The target is a NIPSNAP domain-containing protein from Bacteroidota, possibly a single domain of it. Its site combines loop residues with neighboring strands and the edge of a helix.

Target sequence: MYIVRDIFQLKFGMFKEAIAAMRKASKHNLLPSQQFTILSDFTGDAYRLVLESNYSSLAEFEHFLTHGMADPKWQEFYGEFKNYIVSSHREIMKRHDVS

Starting nanobody, numbered sequentially along the chain: QVQLQESGGGLVQAGGSLRLSCAASGRLDSNYDVGWFRQAPGKEREFVAAIYGKDGSTNYADSVKGRFTISRDNAKNTVYLQMNSLKPEDTAVYYCAALRYGRGGGSSLYWGQGTQVTVSS

Co-folded model of the target and the binder:
């Protein structure tokens, strides 16, 4: 199980717009996985939005990169979403169950 | 690295005005957006206003539009929040924030320590 976090530094004052764009993308099944969570900072100094997605394999994630992101609807979503963020980066983590 | 210091908070009666200042220790050039946020007791920190470094444009939360004005003085390296027609619901700690765009995919976010604004009815 792999966890992919797309971490977005929000432009000041664009939180509601960013969330609304994410909700619209979810409604149209444009987000990378059906197993995702949208997080924001509760503490610390970050003003960020985090899309956390679960994949059973890296091949599943690669499929999204090559096919999902080629969808014109996805491109329209991201074209809007880019206006609400300043920067982004990605972290890919492997899940280890310990219980 | 930038350090931010807010000043100008205090006690004011409803309908009154205050001007908050955010003085920066480092240069705030066009690579910085500057914003004001506030946090009332028992509530999450919320966006108030921003001035963007690239084009000088501004953005305001709906709750403050028409009452608050953000501005900057490049010579003094200071950002201001003029707060008019103050209401008791504007009572909060007000924080200044600066966001620097980084090269290589990074960005840096700096916060001040906050200044208390109390609006009495």

At the start, the binder's F37, A50, Y52, A97, L99 and L109 gather around the target's F12. Binder F47 rests on target G13, and binder Y101 on target V86. Each step makes replacements in the reference, the best binder so far, and is compared with it. All structures and outcomes here come from a prediction model, and none from the laboratory.

## Step 1

What do D33T and V34I do in CDR1?

Predicted affinity falls sharply. Both original residues only graze the target's F12, yet the variant has no reliable pose. Such slight contacts do not explain the loss.

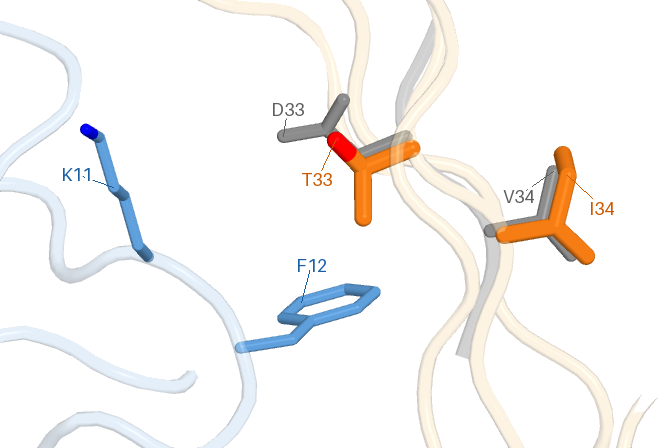
D33T and V34I near target K11 and F12, with old side chains gray, new ones orange and target residues blue. In every panel, a dashed line is a polar contact in that particular model; a bond that most other predictions lack is treated as absent in the text.

## Step 2

How do A98G and S107E fare in CDR3?

The calculation strongly disfavors them. A98 brushes the target's F12 and S107 its Q9, but the variant cannot be placed confidently. Added backbone flexibility or the new charge could be responsible.

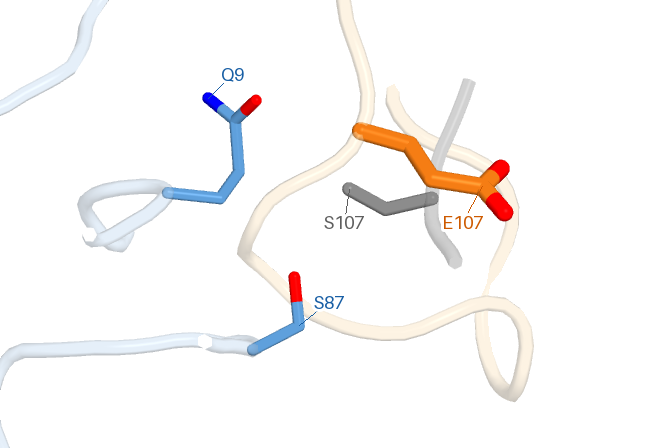
S107E beside target Q9 and S87.

## Step 3

What follows from D33N with L99W?

The predicted effect is strongly negative. In the reference, L99 packs against the target's F12 and D33 skims it. No dependable pose remains, perhaps because tryptophan is too bulky, though D33 also loses its charge.

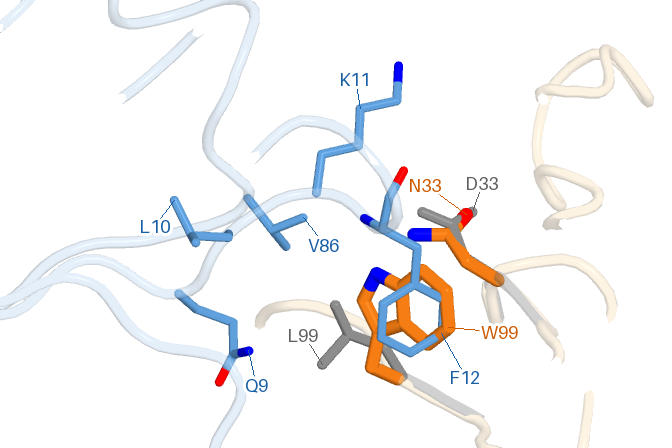
L99W and D33N with target Q9, K11, F12 and V86.

## Step 4

What happens with A97G and S107T in CDR3?

Predicted affinity rises, and this variant becomes the reference. Where serine hardly reached the target's Q9, T107 packs against it and hydrogen-bonds to both Q9 and the target's A46 backbone. G97 gives up most of alanine's contact with target F12, while binder L99 gains target A46. Threonine's branched side chain may hold its hydroxyl in place, but the credit belongs to the pair.

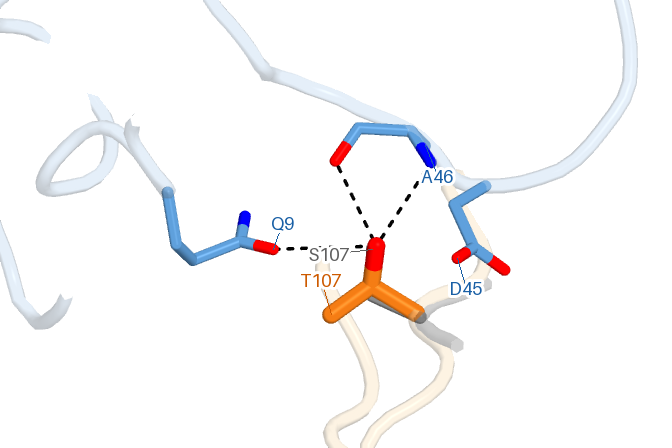
S107T among target Q9, D45 and A46.

## Step 5

How does G97A with T107N compare?

It is disfavored by the calculation. A97 regains packing on the target's F12, but N107 trades threonine's contacts for a hydrogen bond to target S87. The pose shifts: binder F37 gains target Y47, F47 gains F12 and L99 gains Q9, while D33 and Y52 lose F12 and L99 loses A46. The new contacts apparently do not compensate.

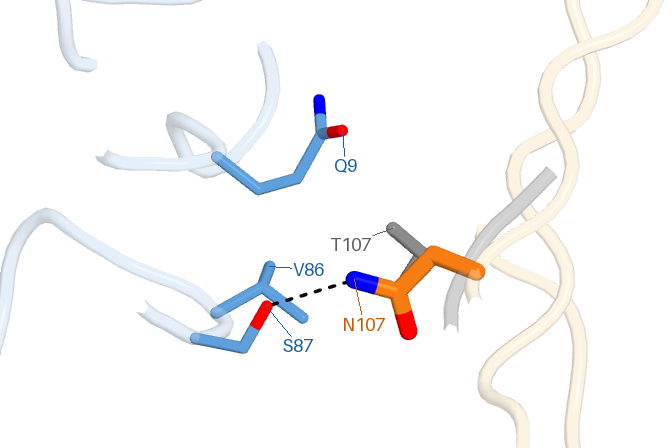
T107N near target Q9, V86 and S87.

## Step 6

What comes of D33I in CDR1 and S108I in CDR3?

Predicted affinity falls steeply. In the reference, D33 packs on the target's F12 and S108 lightly touches its A46. With isoleucine at both, no convincing pose emerges, so extra hydrophobic surface is evidently not enough.

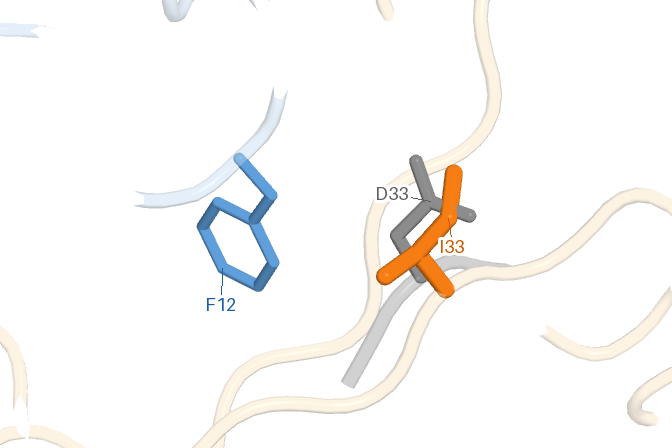
D33I beside target F12.

## Step 7

What do L99F and Y101V do in CDR3?

Their predicted effect is large and negative. L99 spans the target's F12, A46 and Y47, whereas F99 meets Q9, F12 and V86 in a shifted pose. V101 loses tyrosine's packing on target Q9, as does binder T107, and binder D33 and Y52 leave F12. Binder F37, F47 and L109 find new contacts, but the reference's fit seems disrupted.

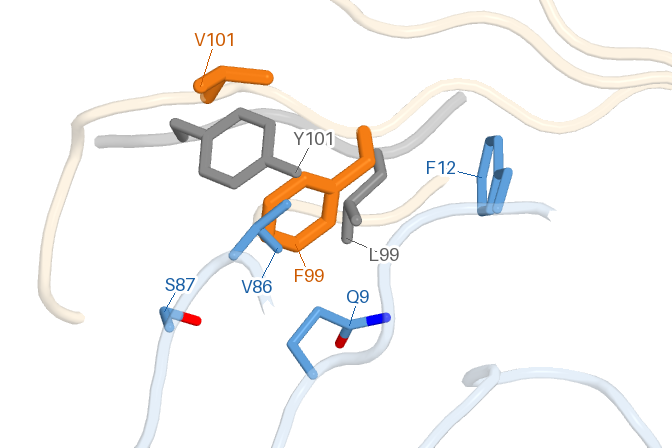
L99F and Y101V with target Q9, F12, V86 and S87.

## Step 8

How does the calculation treat D33E with L109W?

It disfavors them heavily. Both original residues pack on the target's F12, and the variant has no trustworthy pose. Each replacement is larger, suggesting crowding around that ring, although keeping the acidic group at position 33 does not rescue the pair.

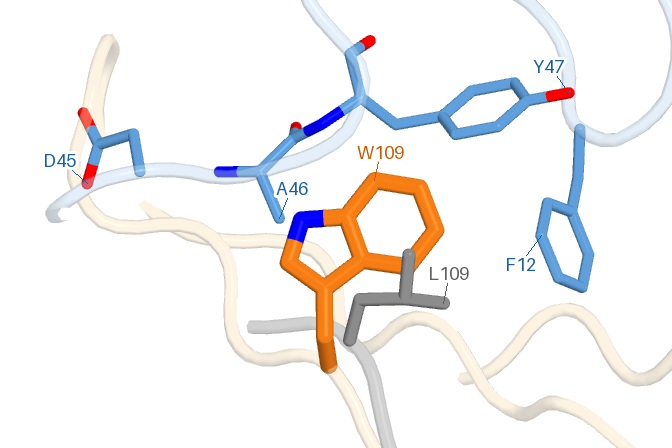
L109W near target F12, D45, A46 and Y47.

## Step 9

What results from L99V and T107N?

Predicted affinity falls a long way, and the model cannot settle on a pose. Valine may be too short to span the target's F12, A46 and Y47 as leucine does. Asparagine also replaces the threonine bridging target Q9 and A46.

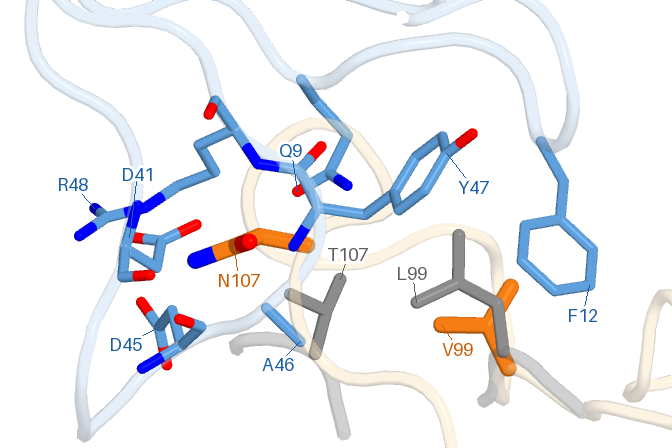
L99V and T107N with target Q9, F12, D45, A46 and Y47.

## Step 10

And L99V paired with G106Y?

The predicted effect is strongly negative, with no reliable pose. Leucine's packing is at stake, and a large ring replaces a glycine that only brushes the target's D45. Valine is common to this step and the previous one, but is never tested alone.

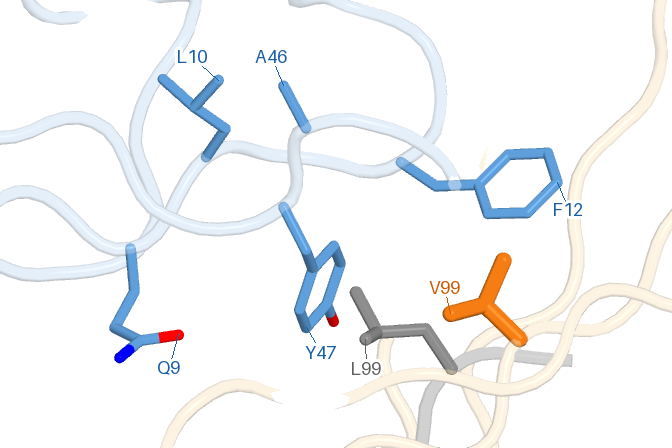
L99V among target F12, A46 and Y47.

## Step 11

How do G35W in CDR1 and A98V in CDR3 fare?

They are strongly disfavored by the calculation. Both small residues lie at the fringe of the target's F12, and enlarging them leaves no confident placement. Tryptophan may occupy space that ring needs.

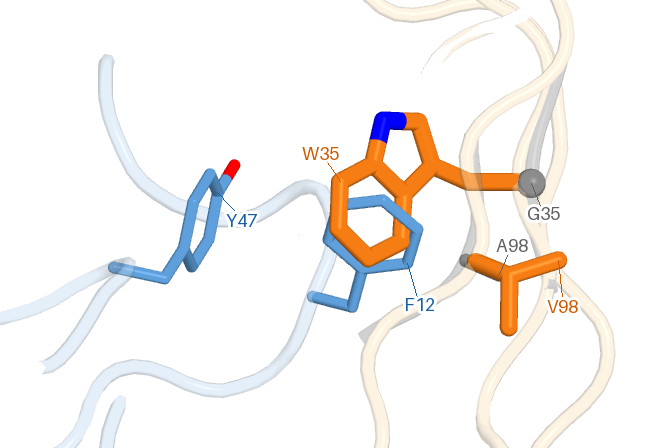
G35W and A98V near target F12 and Y47.

## Step 12

What do G106S and S108A do in CDR3?

Predicted affinity rises, and both are carried into the reference. Before and after, position 106 just grazes the target's D45 and position 108 its A46, so their own contacts do not explain the gain. Flanking T107, they may steady the loop.

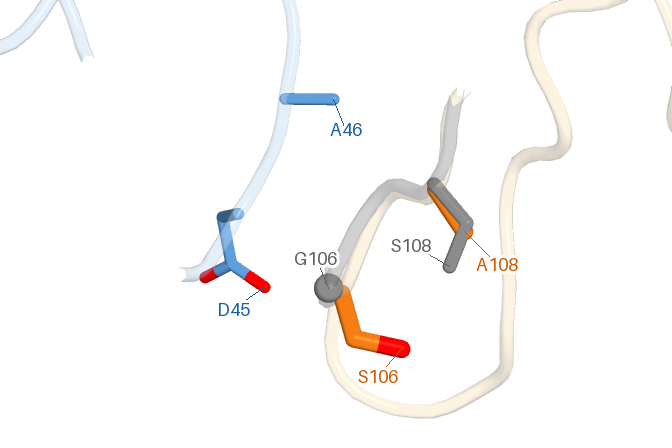
G106S and S108A beside target D45 and A46.

## Step 13

What follows from D33P and G35S in CDR1?

The predicted effect is severely negative. D33 packs on the target's F12 and G35 skims it, but the variant lacks a credible pose. Proline restricts the backbone and serine adds a side chain, either of which might disturb this surface.

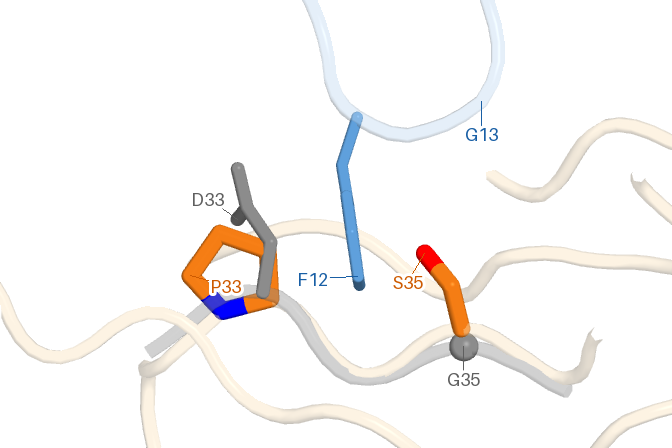
D33P and G35S near target F12 and G13.

## Step 14

What happens with S106N and L109A?

Predicted affinity falls greatly. N106 brushes the target's D45 just as serine does. A109, however, loses leucine's packing on target F12 and only skims A46, and binder Y52 also loses its packing on F12. Thinner hydrophobic cover around the ring is the likely cause.

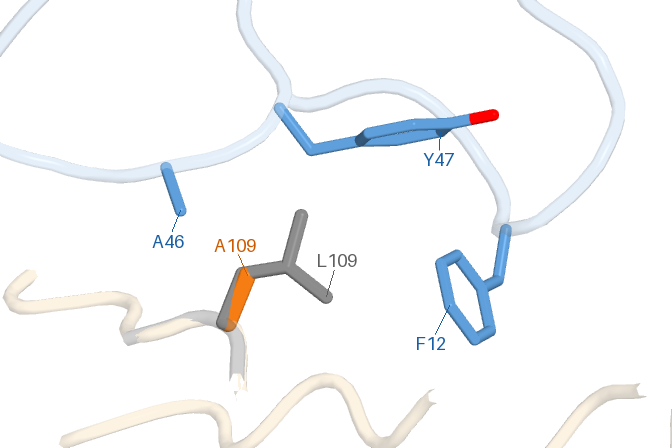
L109A with target F12, A46 and Y47.

## Step 15

How do G97R and S106D compare?

The calculation disfavors them by a wide margin. Unlike glycine, R97 packs on the target's F12 and hydrogen-bonds to its D45 backbone. But the pose shifts, binder D33 and Y52 lose F12, and L99 loses target A46. D106 makes no steady contact, possibly repelled by the like-charged target D45.

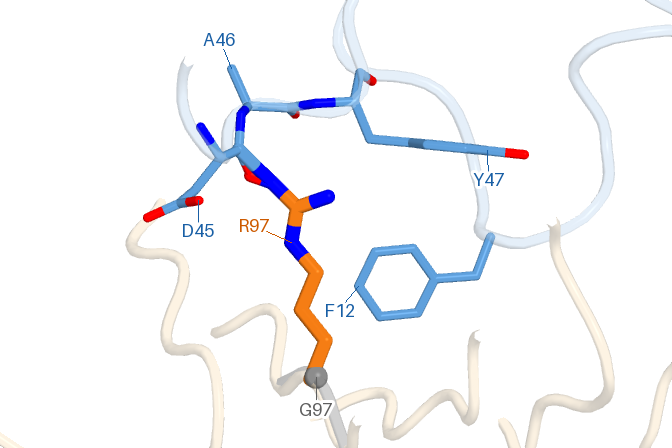
G97R among target F12, D45, A46 and Y47.

## Step 16

What comes of D33L and G35R?

Predicted affinity falls drastically, and no dependable pose is found. The reference meets the target's F12 with D33 and, faintly, G35. A long, charged arginine may fit poorly there, though leucine's share is unknown.

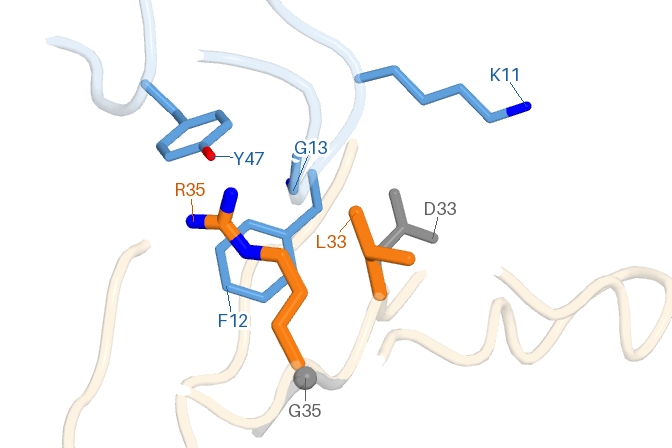
D33L and G35R near target K11, F12, G13 and Y47.

## Step 17

What do S106A and T107S do?

Their predicted effect is strongly negative. A106 still grazes the target's D45, and S107 keeps hydrogen bonds to target Q9 and the A46 backbone. Gone are threonine's packing on Q9, the bonds from its own backbone to D45 and A46, and binder L99's packing on A46. Binder Y101 gains a bond to the target's F12 backbone, apparently too little to compensate. Threonine's methyl group may help seat the loop.

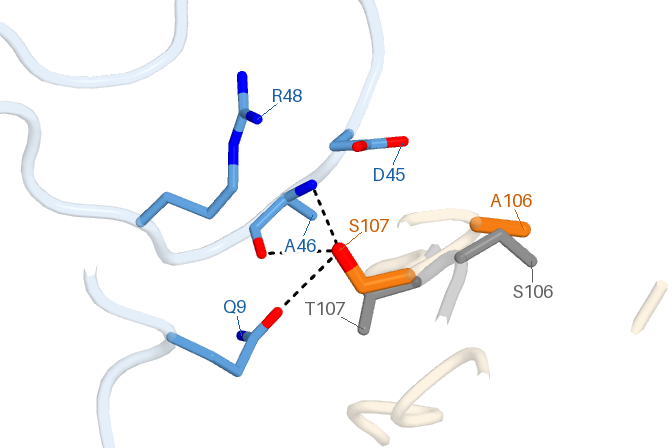
T107S and S106A with target Q9, D45, A46 and R48.

## The resulting design

The best design is the reference from step 12, carrying A97G, G106S, S107T and S108A. The calculation favors it greatly over the start, and its modelled interface is moderately confident.

Final sequence: QVQLQESGGGLVQAGGSLRLSCAASGRLDSNYDVGWFRQAPGKEREFVAAIYGKDGSTNYADSVKGRFTISRDNAKNTVYLQMNSLKPEDTAVYYCGALRYGRGGSTALYWGQGTQVTVSS

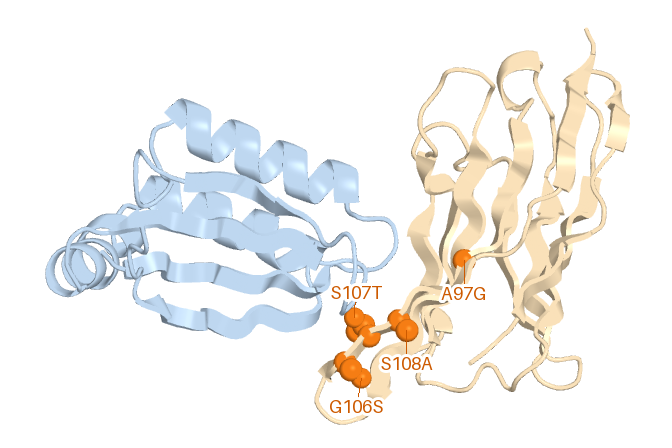
The final complex, with the target pale blue, the binder pale orange and side chains that differ from the start as orange spheres.

## What this target wants

The predictions favor a close-fitting, largely hydrophobic cradle for the target's F12, built from binder D33, F37, Y52, L99 and L109. Y52 also packs on target K11 and hydrogen-bonds to the F12 backbone, while binder F47 covers target G13. Leucine suits 99 and 109, where variants with larger or smaller residues all fare worse.

Beside this cradle, the predictions favor threonine at binder position 107, offering both packing and hydrogen bonds across target Q9, D45 and A46. It is supported by Y101 on Q9, small neighbors at 106 and 108, and glycine at 97.

The calculation argues against replacing D33, adding bulk at 35 or 97, placing acidic residues at 106 or 107, and gaining contacts at the cost of shifting the pose. Because replacements always come in pairs, each single-position preference remains an inference.